Computed effects of sequence changes in a three-helix minibinder against a DUF2059 domain-containing protein from Sphingomonas

Target sequence, possibly one domain of the full protein: MKFLCEALALLALAPGPVIETAPGIEASGTNQAAFNEALKMLDADDFDTQLIEQTDVIVEGMLALEIEQLRKQSDQPIPQKLVAVLSQALRDHARDTYKANLPTIRRQAAEIYAREFTVEELQRLREIAGDPAIAKQRAKGQKLNAQLMMLGVNVMRESEGELERKIEQVVVDYLKEEGLKANDKS
Starting binder, 64 residues: PSLETKRTVDAIIMKGLEEEDTVPEGLRRAEDDVYDYARDNGLDESETMAEFDAVSLFLYANLQ

In silico complex, binder last:
Amino acid sequence: MKFLCEALALLALAPGPVIETAPGIEASGTNQAAFNEALKMLDADDFDTQLIEQTDVIVEGMLALEIEQLRKQSDQPIPQKLVAVLSQALRDHARDTYKANLPTIRRQAAEIYAREFTVEELQRLREIAGDPAIAKQRAKGQKLNAQLMMLGVNVMRESEGELERKIEQVVVDYLKEEGLKANDKS
Amino acid sequence: PSLETKRTVDAIIMKGLEEEDTVPEGLRRAEDDVYDYARDNGLDESETMAEFDAVSLFLYANLQ
Repeated sequence: MKFLCEALALLALAPGPVIETAPGIEASGTNQAAFNEALKMLDADDFDTQLIEQTDVIVEGMLALEIEQLRKQSDQPIPQKLVAVLSQALRDHARDTYKANLPTIRRQAAEIYAREFTVEELQRLREIAGDPAIAKQRAKGQKLNAQLMMLGVNVMRESEGELERKIEQVVVDYLKEEGLKANDKS
Repeated sequence: PSLETKRTVDAIIMKGLEEEDTVPEGLRRAEDDVYDYARDNGLDESETMAEFDAVSLFLYANLQ
């Protein structure tokens, strides 16, 4: 589920035309029972909410990249009110785009699942999605992942000085070897 | 920046992530707090905010 939501959220922000479904494309060869079960599984997995929440993360990540670049170019702080207005405008656009296309996206997602999974597998995925512990993990997923990544950042902070020293030594040794080769070329 | 400054930036980010409901809201809160930390302690704002940006972009790049 998460990878599909990520891919679809990225399409809302891509430059160029909005994705259009080709006319007359149906779930040819798709088992109708599998398609119906895939729809139930997507509902149990809170597909619509997950798609919109993933869209917010992607938009904010793109905005954060732009803000970082602006800070490199500017002597002055970026006004936080401007960041908030930009964040809201970009999120509103992406959310409106996905809400307007959501019925088509959900149908296409169900078709993808129906081609890749059996009815029995889809029923099992639906049961898993409905498990209260899984629902809680899903609701907290990005927050938990960010906090876990910060544990790694904290660990690496204690070794950054040693790492920088090692990198500098490797660069110095490389340049000494290249300088010796250049002097020998006569 | 100093290791103490980097640890403080990390702690501010962690606090924002804990207190807000979403990662973007947490990081926006942390951004304001890091800016205030630099200003209130006479730190180089550009260097301190670059440290915030490095961690923030790392988080966004690896969220799924």

The modelled site lay mostly on target helices. One part ran from Gln54 to Arg71 and continued through Pro77 and Gln80 to Arg91; another ran from Gln142 to Glu160. Between them they offered nonpolar surface (Val57, Ala64, Leu65, Met149, Met150, Val153), acidic residues (Glu60, Glu68, Glu158, Glu160) and basic ones (Arg71, Arg157). The starting binder met this surface with three helices and its C-terminal end. Every structure here is a model, and every effect on binding is a calculated estimate, not a laboratory measurement. Each candidate was compared with the reference, meaning the best design up to that point.

1. Candidate 1 carried two changes in binder helix 3, Met49 to Phe and Leu57 to Ile. Met49 had rested on target Arg71, and Leu57 on target Ala64, Leu65 and Glu68. The predicted effect was positive, and this design became the reference. Phe49 and Ile57 kept the same target neighbors, while Met14 lost its contact with target Gln147 and Asp32 its hydrogen bond to target Gln80. Both new side chains remained nonpolar, which probably suited these surfaces, but the gain cannot be divided between them.

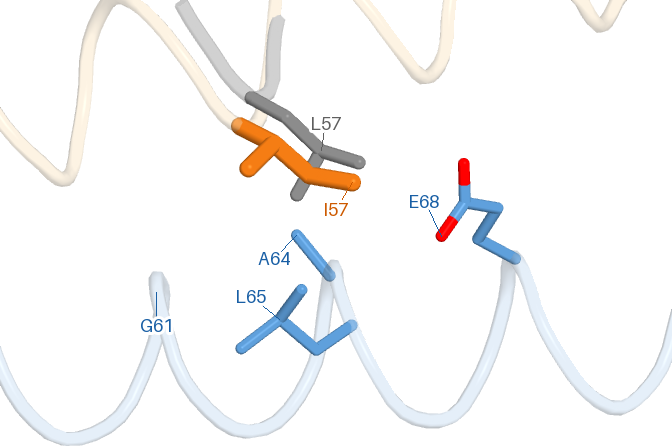
Leu57 to Ile in candidate 1 (old side chain gray, new one orange), with target residues Ala64, Leu65 and Glu68 in blue. Dashes in these pictures mark polar contacts in a single prediction; only those that persist from model to model count as bonds in the text.

2. Candidate 2 changed Glu51 to Tyr in helix 3. Glu51 had formed a salt bridge with target Arg157. Predicted binding was weaker, so the reference stayed in place. Tyr51 made only slight contact with target Val153 and Arg157, and binder Arg7 moved close to Arg157, placing two positive charges near each other. The likely reason is the loss of a negative charge facing Arg157.

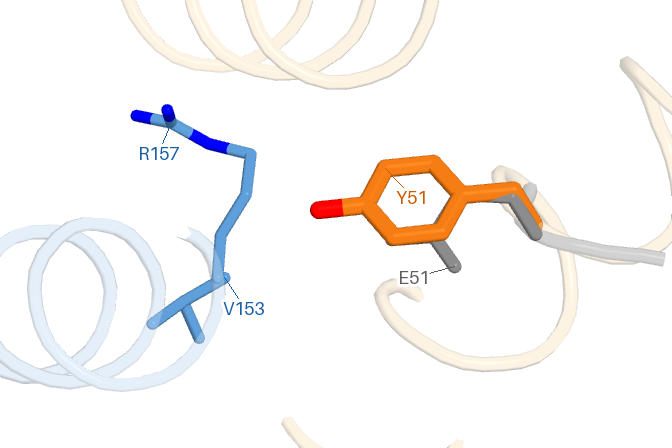
Glu51 to Tyr in candidate 2, shown with target residues Val153 and Arg157.

3. Candidate 3 changed Asn62 to Tyr near the end of helix 3, where Asn62 had sat against target Met149. It came out behind in the prediction and was not carried forward. The model gave no reliable placement of this variant on the target, so its new contacts could not be read. Tyr is much larger than Asn, and a lack of room is one possible explanation.

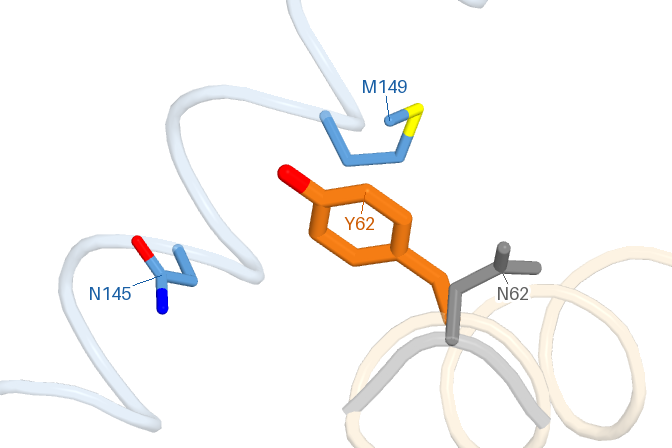
Asn62 to Tyr in candidate 3, shown with target residues Asn145 and Met149.

4. Candidate 4 changed the last two binder residues, Leu63 to Val and Gln64 to Asn. Leu63 had touched target Val57, Gln142, Asn145, Ala146 and Met149; Gln64 had touched target Ile58. The pair was predicted to be helpful and became the new reference. Val63 kept all its neighbors except Met149, and its backbone hydrogen-bonded to Asn145. The Asn64 side chain hydrogen-bonded to Gln142 and to the backbone of Gln54, and also lay against Gln54 and Val57. These added polar contacts may account for the gain, though the two changes were not separated.

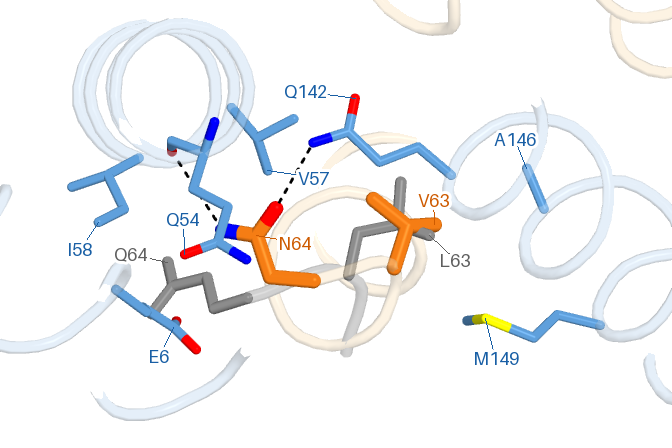
Leu63 to Val and Gln64 to Asn in candidate 4, shown with target residues including Gln54, Val57, Ile58 and Gln142.

5. Candidate 5 changed Pro24 to Ile near the start of helix 2. Pro24 had rested on target Glu60. Predicted binding was stronger, and the Ile24 design took over as the reference. Ile24 reached target Asp56 as well as Glu60. Elsewhere, Val23 gained contact with target Ala146, and the backbone of Asn64 hydrogen-bonded to target Lys2. The larger nonpolar side chain probably covered more of the target here.

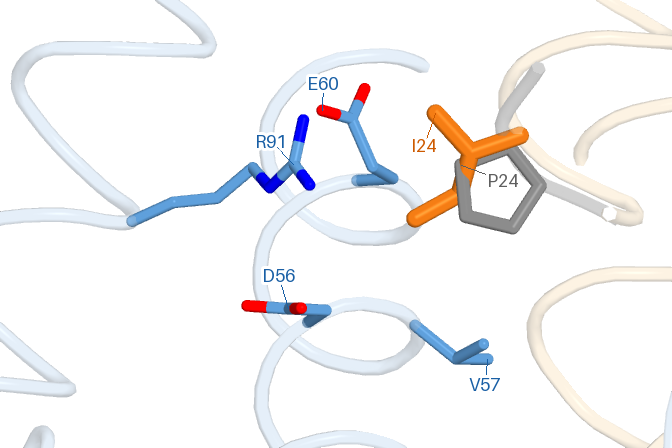
Pro24 to Ile in candidate 5, shown with target residues Asp56, Val57, Glu60 and Arg91.

6. Candidate 6 changed Asp10 to Leu in helix 1, where Asp10 had formed a salt bridge with target Arg157. The change was predicted to be harmless, neither clearly better nor worse, and the reference was kept. Leu10 lay against target Met150, Val153, Asn154 and Arg157, and Glu51 gained contact with Arg157, while Leu3 and Lys6 lost theirs. New nonpolar contact may have offset the lost charge pair.

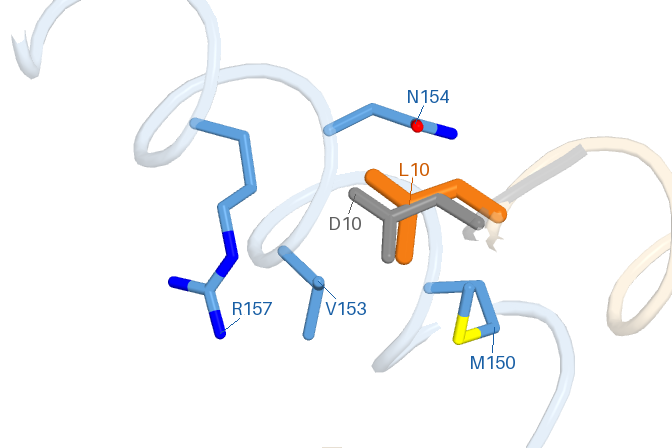
Asp10 to Leu in candidate 6, shown with target residues Met150, Val153, Asn154 and Arg157.

7. Candidate 7 combined Leu17 to Ala in helix 1 with Tyr60 to Asn in helix 3. Leu17 had rested on target Ala146, and Tyr60 on target Val57, Glu60, Gly61 and Ala64. Predicted binding was far weaker, and the reference did not change. No dependable arrangement of this variant on the target emerged. Both changes removed nonpolar bulk, a plausible cause, but this candidate alone could not show which mattered more.

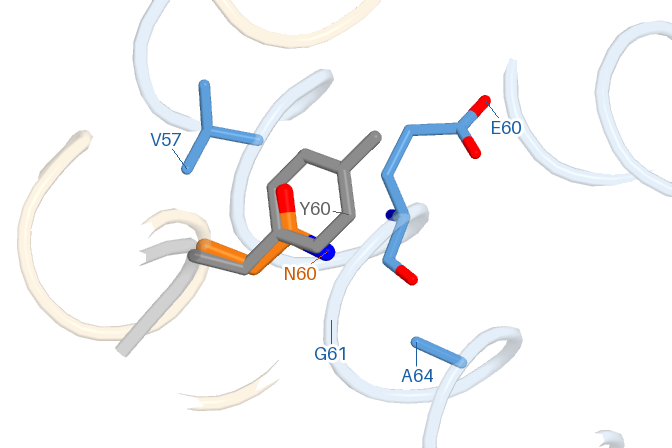
Tyr60 to Asn in candidate 7, with the variant laid onto the earlier design's pose and target residues Val57, Glu60, Gly61 and Ala64 drawn.

8. Candidate 8 paired Asp10 to Leu with Tyr60 to Asn. In the reference, Asp10 bridged to target Arg157, and Tyr60 covered target Val57, Glu60, Gly61 and Ala64. The predicted effect was strongly negative, and the pair was dropped. Again the model settled on no trustworthy placement. Since Asp10 to Leu alone had made little difference to this same reference, most of the loss probably came with Asn60, which lacks the broad aromatic ring of Tyr.

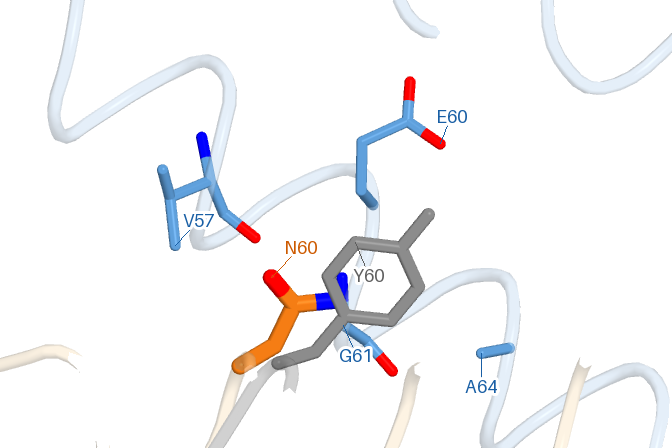
Tyr60 to Asn in candidate 8, shown with target residues Val57, Glu60, Gly61 and Ala64.

9. Candidate 9 changed Glu31 to Asp in helix 2. Glu31 had formed a salt bridge with target Arg71 and a hydrogen bond to target Gln80. The prediction showed almost no difference, and the reference stayed. Asp31 had only light contact with Arg71 and Gln80, as might be expected of a shorter acid. The modelled contacts of Glu31 therefore seemed to add little to predicted binding.

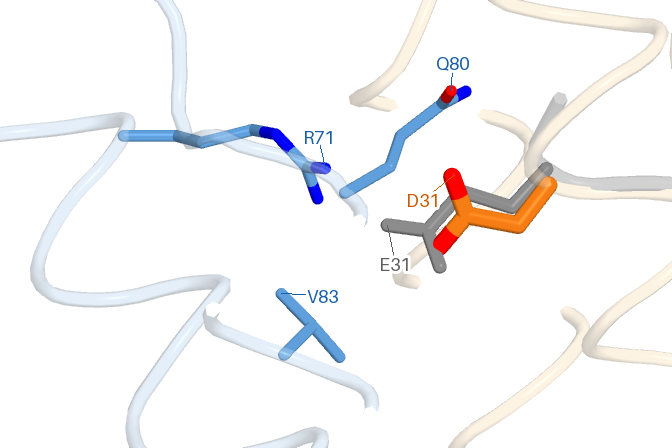
Glu31 to Asp in candidate 9, shown with target residues Arg71, Gln80 and Val83.

10. Candidate 10 joined Asp32 to Arg in helix 2 with Asp53 to Glu in helix 3. Asp32 had hydrogen-bonded to target Gln80; Asp53 had bridged to target Arg71 and rested on Glu68. Together the changes were predicted to be harmful, and neither was kept. Arg32 held no lasting contact with the target. Glu53 kept its salt bridge with Arg71 but brought its negative charge close to that of Glu68. Glu31 also lost its bridge to Arg71, and Asn64 its contact with target Glu6. Loss of the Gln80 contact and the crowding of like charges may both have contributed.

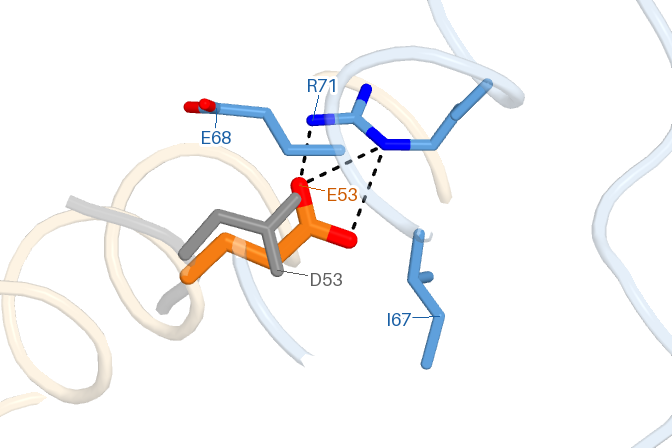
Asp53 to Glu in candidate 10, shown with target residues Ile67, Glu68 and Arg71.

11. Candidate 11 changed Ile24 to Lys in helix 2, where Ile24 had rested on target Asp56 and Glu60. Predicted binding was much weaker, and Ile24 was retained. The variant had no reliable modelled placement. Lys could in principle attract these two acids, so the result suggests that nonpolar contact mattered more here than charge.

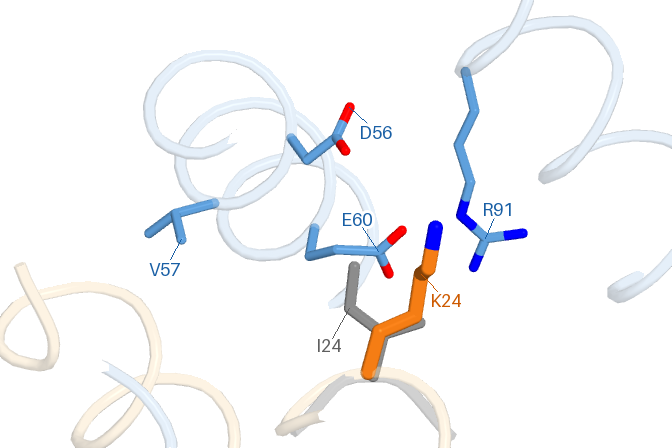
Ile24 to Lys in candidate 11, shown with target residues Asp56, Val57, Glu60 and Arg91.

12. Candidate 12 changed Asn64 to Asp at the C-terminal end. The Asn64 side chain had hydrogen-bonded to target Gln142 and to the backbone of Gln54, and had also lain against Glu6 and Val57. The change fell far behind in the prediction, and Asn64 stayed. Asp64 kept only faint contact with Gln54 and Asn145, and the backbone bond from Val63 to Asn145 disappeared. A likely reason is that the added negative charge was unwelcome near Glu6.

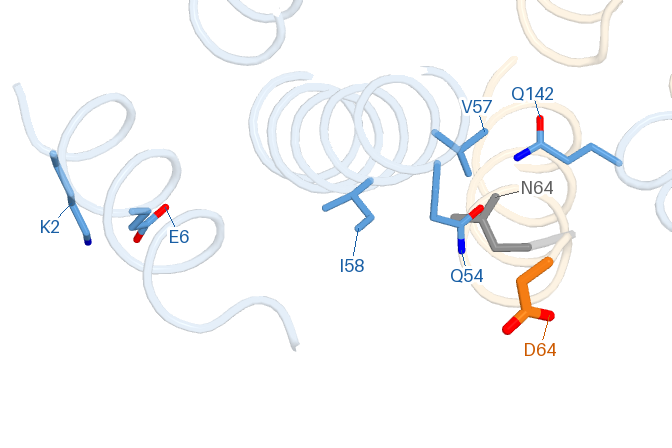
Asn64 to Asp in candidate 12, shown with target residues including Lys2, Glu6, Gln54 and Gln142.

13. Candidate 13 changed Arg28 to Lys in helix 2. Arg28 had formed a salt bridge with target Glu60 and a hydrogen bond to Ser87, with its positive charge close to that of Arg91. Predicted binding was essentially unchanged, and the reference was kept. Lys28 preserved both the bridge and the hydrogen bond, which fits the neutral result, since both side chains are positively charged. Nearby, Tyr35 gained contact with target Gln80 while Glu31 lost it.

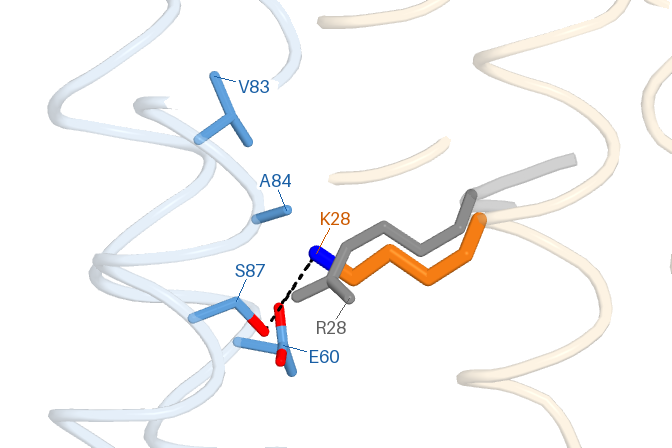
Arg28 to Lys in candidate 13, shown with target residues Glu60, Val83, Ala84 and Ser87.

14. Candidate 14 carried Glu18 to Met at the end of helix 1 and Glu45 to Gln in helix 3. Glu18 had hydrogen-bonded to target Lys143 through its backbone, and Glu45 had rested on target Pro77. The pair came out behind in the prediction and was set aside. Met18 lay against target Gln147, Gln45 stayed on Pro77, and Met14 and the backbone of Leu17 gained contacts with Gln147. These contacts do not explain the loss, and the two changes were not tested apart.

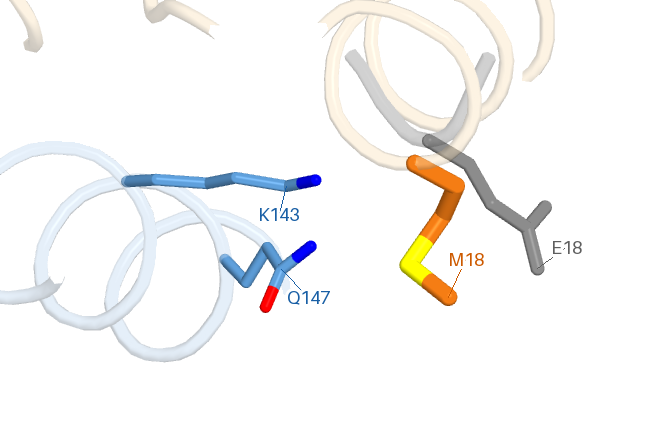
Glu18 to Met in candidate 14, shown with target residues Lys143 and Gln147.

15. Candidate 15 changed Asp32 to Asn in helix 2 and Phe58 to Tyr in helix 3. Asp32 had hydrogen-bonded to target Gln80, and Phe58 had rested on target Met149 and Val153. Predicted binding was stronger, and this design became the reference. Asn32 kept the hydrogen bond and Tyr58 kept both neighbors, while Glu31 lost its hydrogen bond to Gln80. The contacts therefore do not show where the gain came from, or how it was shared.

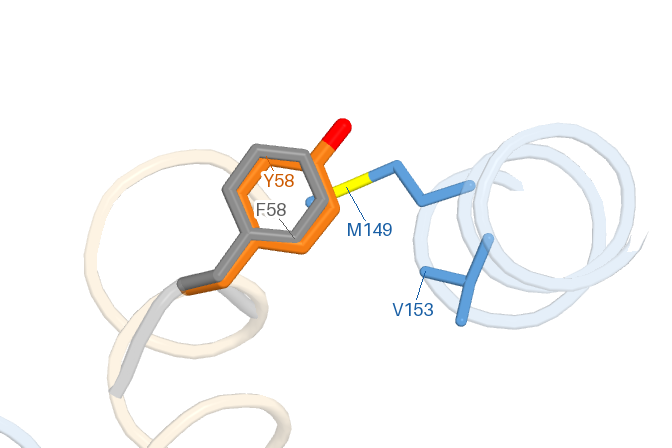
Phe58 to Tyr in candidate 15, shown with target residues Met149 and Val153.

16. Candidate 16 changed Val55 to Ile and Tyr60 to Lys, both in helix 3. Val55 had rested on target Met150, and Tyr60 on target Val57, Glu60, Gly61 and Ala64. The predicted effect was strongly negative, and the reference stood. No dependable placement was found. Loss of the aromatic ring at position 60 is a likely contributor, although the part played by Ile55 remains unknown.

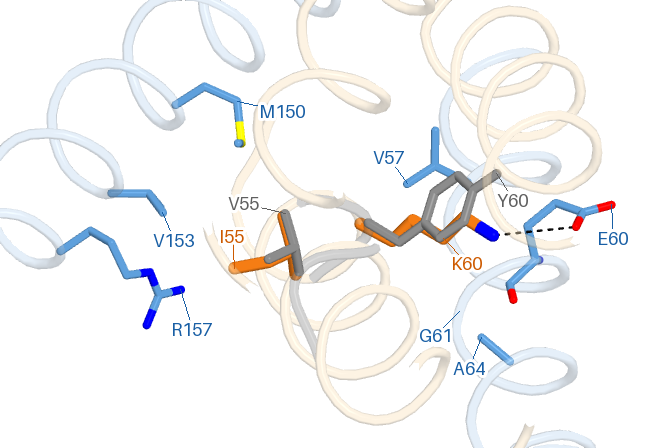
Val55 to Ile and Tyr60 to Lys in candidate 16, shown with target residues including Val57, Glu60, Ala64 and Met150.

The best design overall was candidate 15, whose predicted binding was far stronger than that of the starting binder.

Final binder: PSLETKRTVDAIIMKGLEEEDTVIEGLRRAENDVYDYARDNGLDESETFAEFDAVSIYLYANVN

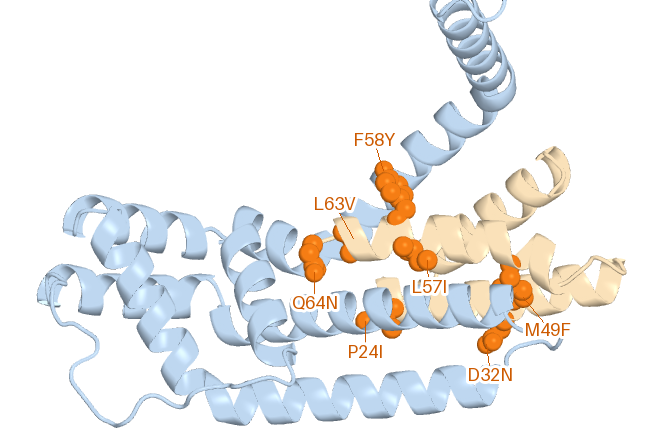
The whole final complex, with the target in pale blue, the binder in pale orange and the side chains that differ from the start as orange spheres.

Overall, the predictions favored a binder that set nonpolar and aromatic side chains against the target's helices and placed charges selectively around them. Position 60 stood out: Tyr covered Val57, Glu60, Gly61 and Ala64, and every candidate with Asn or Lys there fell far behind, though always alongside a second change. Position 24 favored Ile over both Pro and Lys, despite the acids beside it. At position 64, a neutral Asn was strongly preferred to Asp near Glu6; its advantage over Gln was seen only together with Val63.

Among charged positions, Glu51 was worth keeping opposite Arg157, whereas Asp10, facing the same arginine, could become Leu at little predicted cost. Position 28 accepted either Arg or Lys beside Glu60, and position 31 either Glu or Asp. Position 62 favored the small Asn over Tyr.

Other lessons are less certain. Phe49 with Ile57, and Asn32 with Tyr58, were favorable only as pairs. Arg32 with Glu53, and Met18 with Gln45, were unfavorable only as pairs. For this target, the predictions advise against removing the ring at position 60, putting a charge at position 24, or adding a negative charge at the C-terminal end.